# Editing a Nanobody Against Synaptotagmin-15B

The target is the C2 domain of human synaptotagmin-15B: CLGRLWFSVEYEQEAERLLVGLIKAQHLQAPSETCSPLVKLYLLPDERRFLQSKTKRKTSNPQFDEHFIFQVSSKTITQRVLKFSVYHVDRQRKHQLLGQVLFPLKNETLVGDCRRVI

The starting binder is a nanobody, numbered here sequentially along its chain: QVQLQESGGGLVQAGGSLRLSCTTSGLDVDKYIISWFRQAPGEEREFVGAIVPLVNVTDYADSVKGRFTISRDNAKNTFYLQMNSLKTEDTAVYYCAATRVGGMIYGGSGYYWGQGTQVTVSS

Structure prediction before any mutation:
């Protein structure tokens, strides 16, 4: 395992909102320099819309502590996959993909406050 | 014992199509993400696309979006990579891989890898 990502998910049934907490990552590796990570969050199958974290400068173990909201119907939530795309931002501000996490929402406890460590 | 076996590689002219197969055994595919990667000589292994069998959701690298499609045989643990509008840049050894849902796909190790199948696209 070359990296770990800590996040939480909670689905607010009445508001039909998926709340995602992006907590931290560990042991990220950039090919040639100290890592400056950011994370893009997608709710697949939608490949176009994403939410983006702040870039954490020069750390392989970023502490993000950011929260994100996706509007998603209770009828379709179990068909969706939460994707985290983890990038290194180089000196030219180009995004180099370091890794991805695909987390299907089917069969997860999404009622109330829940927290998932990977 | 977990095994993945690719097949269907070969030589094809640019603009042509090819379908690769990945047959899996020894794993519960609904707990895994099935991915395709490729590697050209002297280059790092590159993510091509993935399917989450549990919910039948796919994801693709930008370089292949609109040209490649991943699908599953509903009755079997066989996964396909349909490659259309092939370019010489698509020449590579193609691998299928399985990693647990929630695991890091790109930049980390896959849990299990196939042996690869060569795809050569001629001009």
């Amino acid at each position: 395992c070359l990296g770990r990502l800590w996040f939480s998910v909670e689905y607010e049934q009445e508001a039909e909102r998926l709340l995602v907490g992006l907590i931290k990552a560990q042991h990220l590796q950039a090919p040639s320099e100290t890592c400056s990570p950011l994370v893009k969050l997608y709710l697949l199958p939608d490949e176009r819309r994403f939410l983006q974290s702040k870039t954490k400068r020069k750390t392989s173990n970023p502490q993000f502590d950011e929260h994100f909201i996706f509007q998603v119907s209770s009828k379709t939530i179990t068909q969706r996959v939460l994707k985290f795309s983890v990038y290194h931002v180089d000196r030219q501000r180009k995004h180099q993909l370091l890794g991805q996490v695909l987390f299907p929402l089917k069969n997860e406890t999404l009622v109330g406050d829940c927290r998932r460590v990977i | 014992q977990v095994q993945l076996q690719e097949s269907g590689g070969g030589l094809v002219q640019a603009g042509g199509s090819l379908r690769l197969s990945c047959t899996t055994s020894g794993l519960d595919v609904d707990k895994y993400i099935i991915s395709w990667f490729r590697q050209a000589p002297g280059e790092e292994r590159e993510f091509v696309g993935a399917i989450v069998p549990l919910v039948n959701v796919t994801d693709y690298a930008d370089s292949v979006k609109g040209r490649f499609t991943i699908s599953r045989d509903n009755a079997k643990n066989t996964f396909y990579l349909q490659m259309n509008s092939l370019k010489t840049e698509d020449t590579a050894v193609y691998y299928c891989a399985a990693t647990r849902v929630g695991g890091m796909i790109y930049g980390g190790s896959g849990y299990y890898w196939g042996q690869g199948t060569q795809v050569t696209v001629s001009s």

Both the structures and the outcomes below are computed, not measured: each reported effect rests on how a structure prediction model scores the interface.

## D59N/G108R

What happens when D59 in CDR2 becomes asparagine and G108 in CDR3 becomes arginine? The pair is expected to reduce affinity. In the starting design, D59 forms a salt bridge with the target's K83 and rests against L44, although its negative charge also sits near the target's E47. N59 stays beside L44 and K83 and hydrogen-bonds to K83 and Q100, but it has no charge to offer the lysine. That loss may explain the drop. R108, like the glycine before it, makes no lasting contact, and the two edits are not separated. The starting design remains the template.

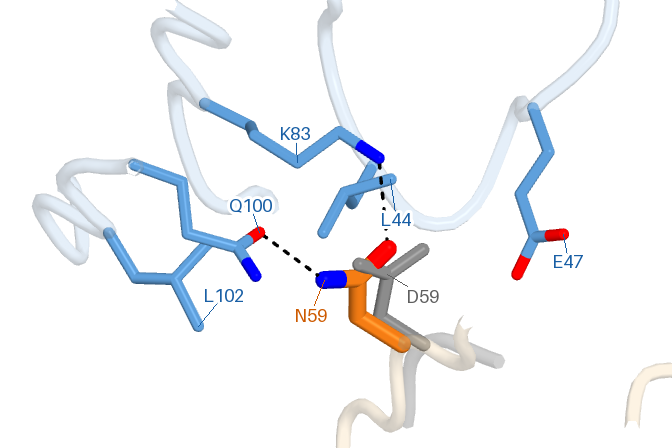
D59N, with the old side chain in gray, the new one in orange, and the target's L44, E47, K83, Q100 and L102 in blue. Each close-up shows one of several predicted models, with close polar atoms joined by dashes; only those that persist from model to model count as bonds in the text.

## T99I

T99 lies near the start of CDR3, away from the target. Does it matter if it becomes isoleucine? Predicted affinity is much lower, and the template stays as it was. Neither side chain has a lasting contact with the target, so the contacts do not explain the result. The change swaps a polar side chain for a greasy one, and any effect presumably runs through the nanobody itself.

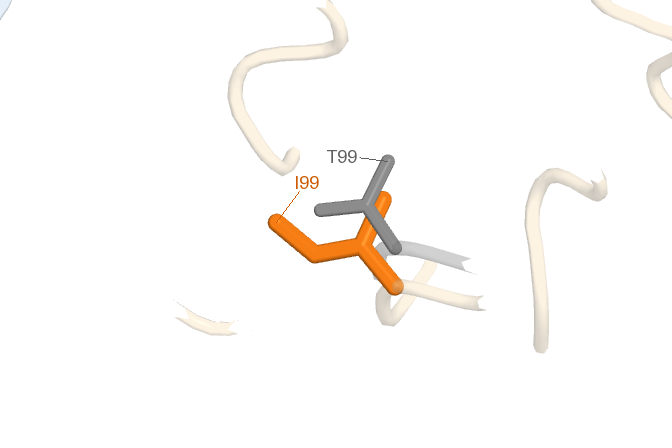
T99I in CDR3, with no target residue close enough to be drawn.

## V52L/D59E

Two CDR2 residues each grow by one carbon here: V52 to leucine and D59 to glutamate. Is the extra length accepted? This step is expected to reduce affinity sharply, so the template is kept. V52 normally nestles against the target's V81, L102 and P104, while D59 pairs with K83. The model gives no reliable placement for the edited pair, so their new contacts cannot be read. Both edits keep the chemical character of the original, so size may be the problem, but which residue is responsible stays open.

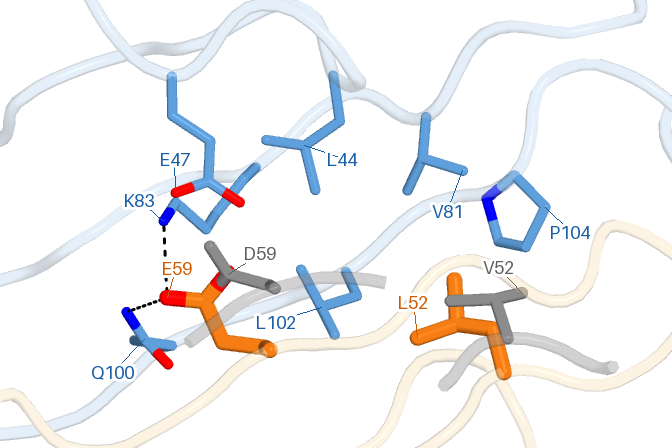
V52L and D59E, with the target's L44, E47, V81, K83, Q100, L102 and P104.

## L54W

L54, also in CDR2, lies against the target's P104 and K106. What does a much larger tryptophan do there? Predicted affinity is essentially unchanged, and the template stands. W54 covers the same two residues, as a large nonpolar side chain plausibly can. Elsewhere, V55 loses its contact with K106, G102 its backbone hydrogen bond with L102, and M104 its contact with G3. Whether those losses offset some benefit of the ring is unclear.

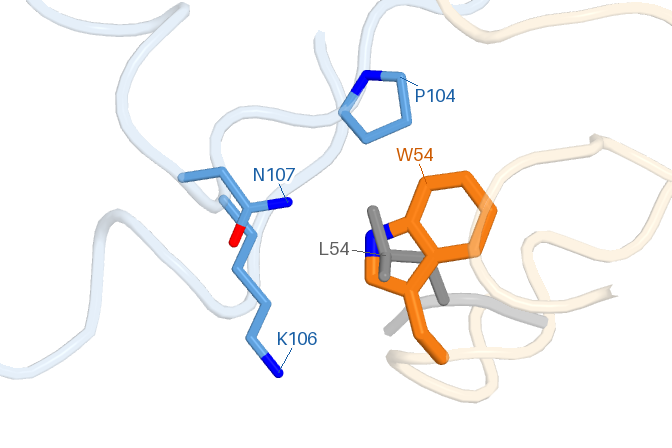
L54W, with the target's P104, K106 and N107.

## V55E

Next door, V55 touches the target's K106. Would a glutamate, with a negative charge to set against that lysine, serve better? It is expected to reduce affinity by a wide margin, and the template does not change. The valine makes a small nonpolar contact with K106. The glutamate has no dependable predicted position, so no salt bridge can be claimed. One possible reason is that a charged group is costly to bury near V81 and P104, which also lie close by.

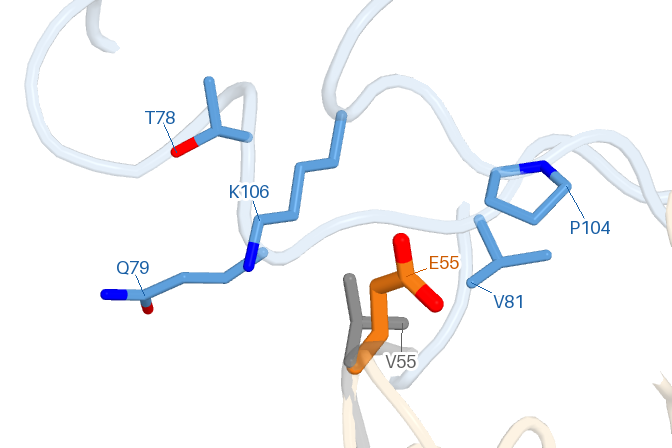
V55E, with the target's T78, Q79, V81, P104 and K106.

## I105Q

I105 in CDR3 does two jobs: its backbone hydrogen-bonds with the target's Q100, and its side chain lies against L102. What if the side chain becomes glutamine? Predicted affinity is lower, so the template holds. The backbone hydrogen bond survives, but the contact with L102 disappears. A polar side chain is probably a poor partner for a leucine. V57 picks up a contact with the target's P45, which evidently does not compensate in the prediction.

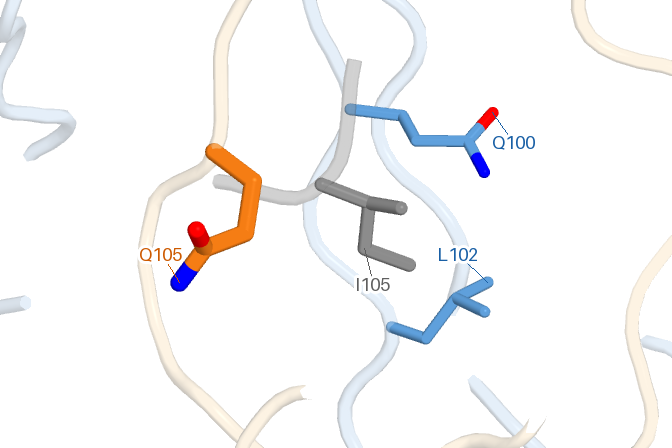
I105Q, with the target's Q100 and L102.

## S109W

S109, late in CDR3, only grazes the target's L2. Can a tryptophan make more of that spot? This edit is expected to reduce affinity strongly, and the template remains in place. W109 finds no lasting contact of its own. Meanwhile M104 loses its contact with G99, and I105 loses L102. The bulk of the new ring may disturb the loop around it.

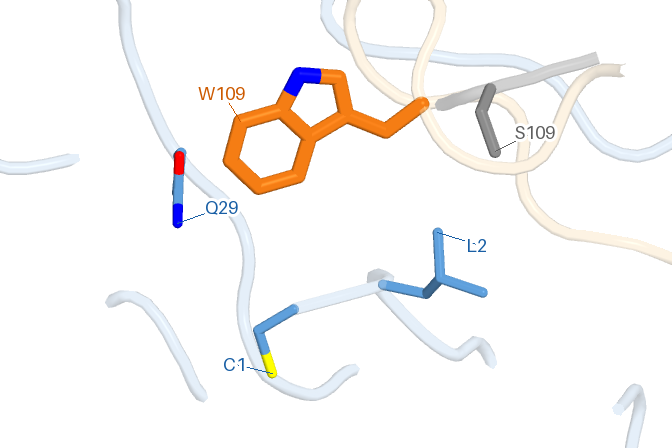
S109W, with the target's C1, L2 and Q29.

## M104F/S109G

What if M104, in the middle of CDR3, becomes phenylalanine while S109 becomes glycine? Predicted affinity is higher, and the double edit becomes the new template. M104 touches the target's G3, G99 and Q100. F104 keeps all three and adds L28, V86 and V101. An aromatic ring suits such a largely nonpolar setting, which may account for the gain. G109 grazes L2 just as the serine did, but since the edits arrive together, its share is unknown.

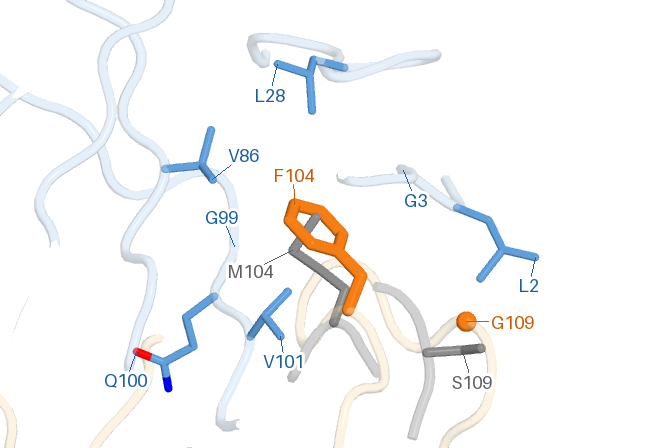
M104F and S109G, with the target's L2, G3, L28, V86, G99, Q100 and V101.

## V52L/I105L

Leucine now replaces both V52 in CDR2 and I105 in CDR3. Are these greasy side chains interchangeable? The pair is expected to reduce affinity greatly, so the template carrying F104 and G109 is retained. In that template, V52 meets V81, L102 and P104, while I105 meets Q100 and L102 and keeps its backbone hydrogen bond with Q100. The edited residues cannot be placed with confidence. Since polarity hardly changes, side-chain shape may be what matters, though the step does not show at which position.

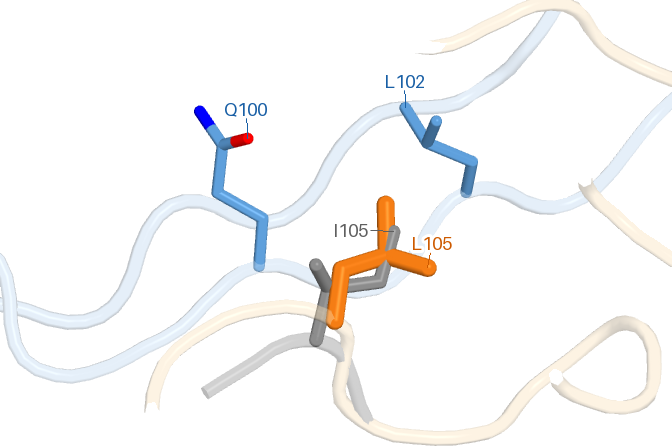
I105L, with the target's Q100 and L102.

## F104H/G107A

Histidine is also a ring, but smaller and more polar than phenylalanine. How does it do at position 104, with G107 becoming alanine alongside? Predicted affinity is lower, and the template is unchanged. F104's broad set of contacts gives way to a single one, with the target's L2. A107 makes only a marginal contact with L98, where G107 had one with C1. L54 gains N107 and I105 gains G3 and L5, while Y106 loses L98. Histidine's polarity may suit this nonpolar site poorly, but the alanine could contribute too.

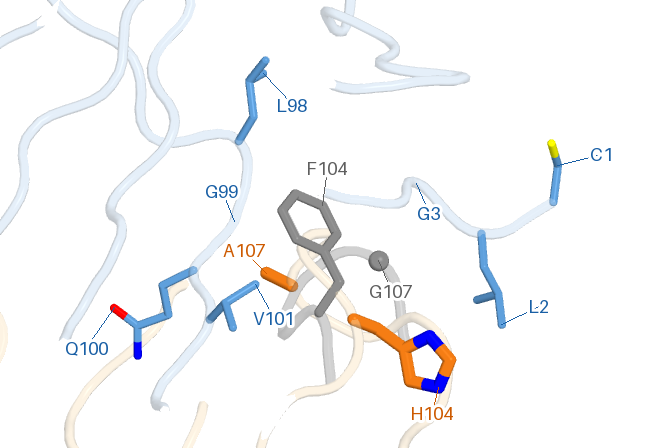
F104H and G107A, with the target's C1, L2, G3, L98, G99, Q100 and V101.

## N56G

N56 sits in CDR2 among residues that touch the target, yet makes no lasting contact itself. Is its side chain needed? Replacing it with glycine leaves predicted affinity about where it was, and the template is not replaced. With no target contact before or after, a neutral result is unsurprising.

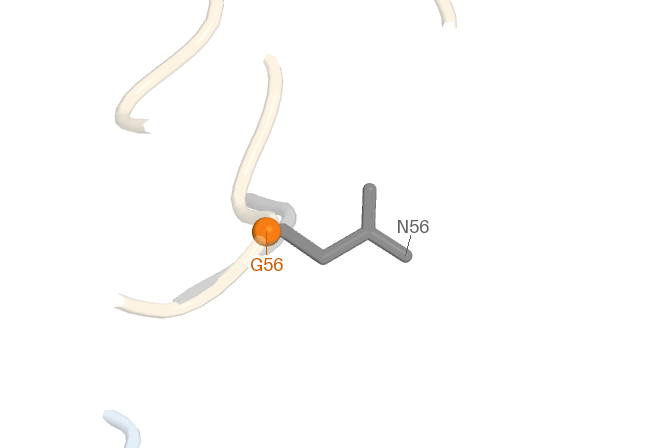
N56G in CDR2, with no target residue close enough to be drawn.

## L54Q

Back at position 54, where leucine leans on the target's K106 in the current template, what does glutamine do? It is expected to reduce affinity, so the template keeps its leucine. Q54 still touches K106, so the list of contacts does not reveal the cost. A polar side chain may simply gain less from this surface than leucine does.

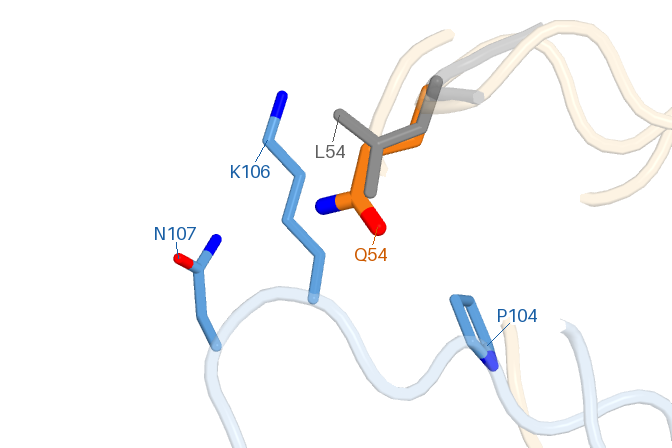
L54Q, with the target's P104, K106 and N107.

## V52S/G102A

V52 becomes serine here, and G102 in CDR3 becomes alanine. Can the interface take a smaller, polar residue at one position and an added methyl at the other? Predicted affinity is far lower, and the template carries on unaltered. V52 supplies nonpolar contact with V81, L102 and P104, and G102 shares a backbone hydrogen bond with L102. The edited pair has no trustworthy pose. Serine's loss of greasy surface and alanine's extra bulk are both plausible causes, and nothing separates them.

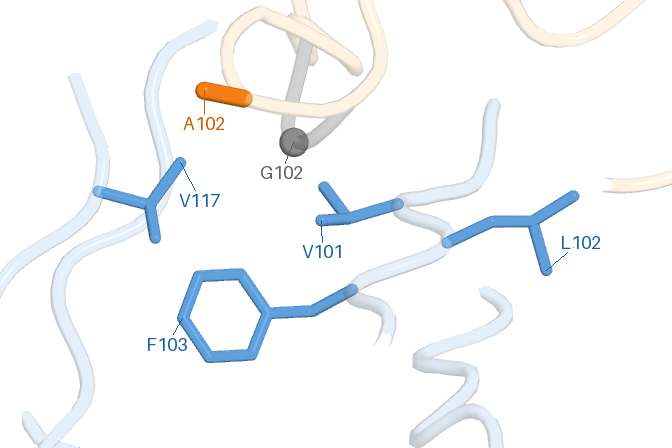
G102A laid onto the template's pose, with the target's V101, L102, F103 and V117.

## L54D

If K106 lies beside position 54, would an aspartate there profit from its positive charge? Predicted affinity is lower, and the template still keeps L54. D54 does form a salt bridge with K106 and stays in contact with it. The new charge pairing is evidently not enough in the model, perhaps because the short, charged side chain gives up leucine's nonpolar surface.

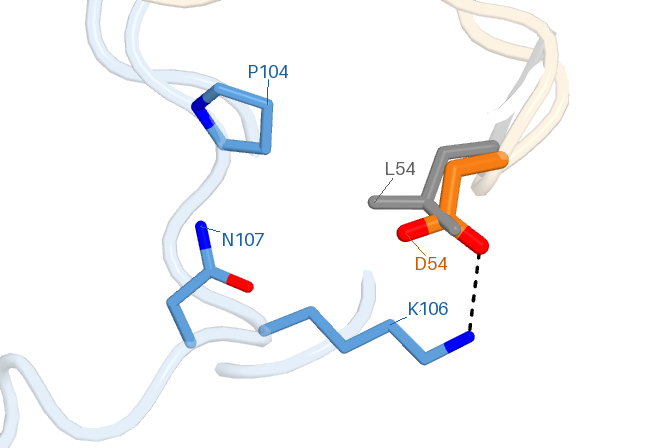
L54D, with the target's P104, K106 and N107.

## I33V

I33 in CDR1 rests against the target's L102. What does trimming it by one carbon, to valine, do? This edit is expected to enhance affinity, and V33 enters the template. The contact with L102 is the same before and after. Valine stays nonpolar while taking less room, so a slightly easier fit is possible, but the contacts alone do not show it.

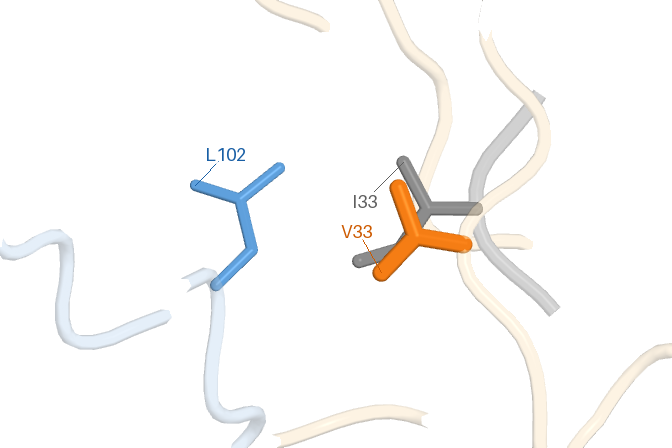
I33V, with the target's L102.

## Y111D

Y111, near the end of CDR3, has no lasting contact with the target. Does it matter if this large aromatic becomes a small, negatively charged aspartate? Predicted affinity is higher, and D111 joins the template. The new residue does not touch the target either, and Y106 even loses its contact with L98. The contacts therefore leave the gain unexplained; an effect within the loop is possible.

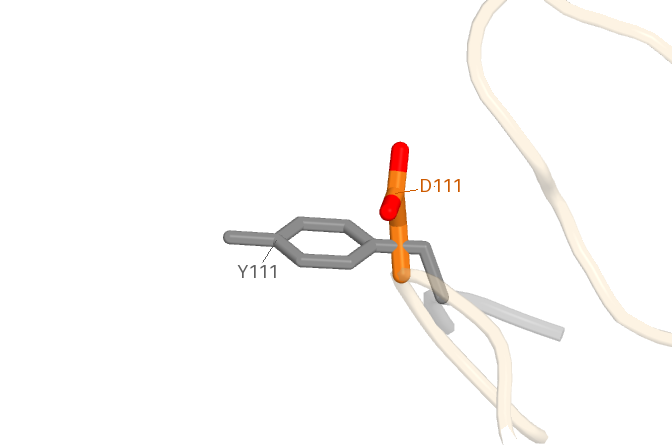
Y111D in CDR3, with no target residue close enough to be drawn.

## L54K

What about a lysine at position 54, facing the target's own K106? Predicted affinity is nearly the same, and the template retains leucine. K54 gives up P104 but still touches K106, and its side chain hydrogen-bonds to that residue's backbone. The lysine's long carbon chain may preserve some nonpolar contact, helping to offset two like charges in the same area.

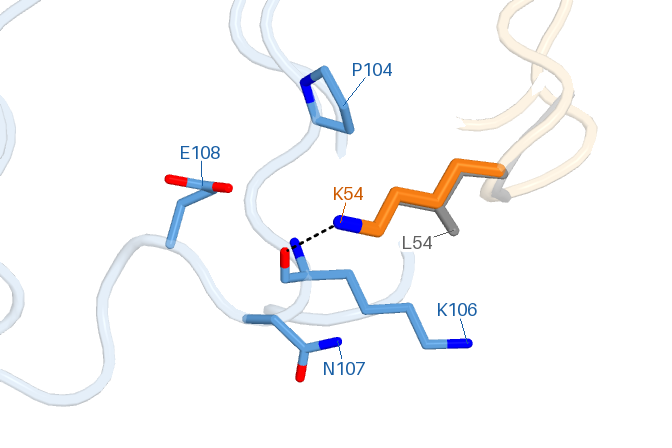
L54K, with the target's P104, K106, N107 and E108.

## The final design

The best design carries I33V, M104F, S109G and Y111D, and its predicted affinity is far higher than that of the starting nanobody: QVQLQESGGGLVQAGGSLRLSCTTSGLDVDKYVISWFRQAPGEEREFVGAIVPLVNVTDYADSVKGRFTISRDNAKNTFYLQMNSLKTEDTAVYYCAATRVGGFIYGGGGDYWGQGTQVTVSS

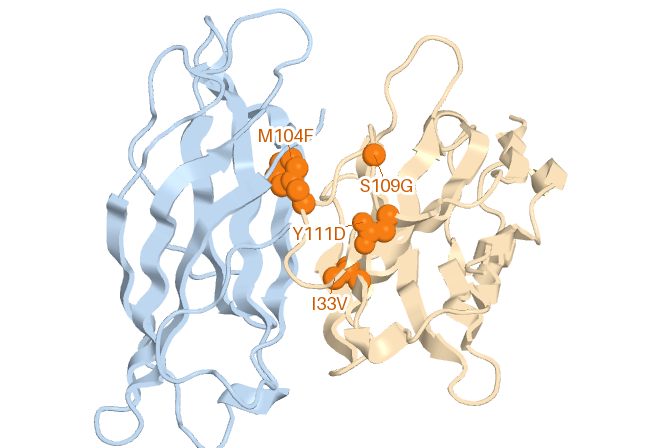
The whole complex, with the target in pale blue, the nanobody in pale orange, and the side chains that differ from the start as orange spheres.

## What this target wants from a binder

The predictions favor a nonpolar core around the target's L102. V33, V52 and I105 all rest against it. Valine is favored over isoleucine at 33, and glutamine is disfavored at 105. Position 52 is best left as valine, though both leucine and serine were tried there only alongside other edits.

At 104, phenylalanine looks like the best choice for the patch formed by L28, V86, L98, G99 and Q100. Methionine and histidine did less well, each in a comparison that included a second edit.

Around K106, a nearby positive charge is not a reason to add a negative one: glutamate at 55 and aspartate at 54 are both predicted to hurt. Position 54 accepts leucine, tryptophan or lysine about equally, but not glutamine.

D59 is best kept for its salt bridge with K83, and G102 for its backbone hydrogen bond with L102, although neither was tested alone. Finally, residues without target contacts still deserve care. T99I and Y111D shift the prediction in opposite directions, and tryptophan at 109 is best avoided.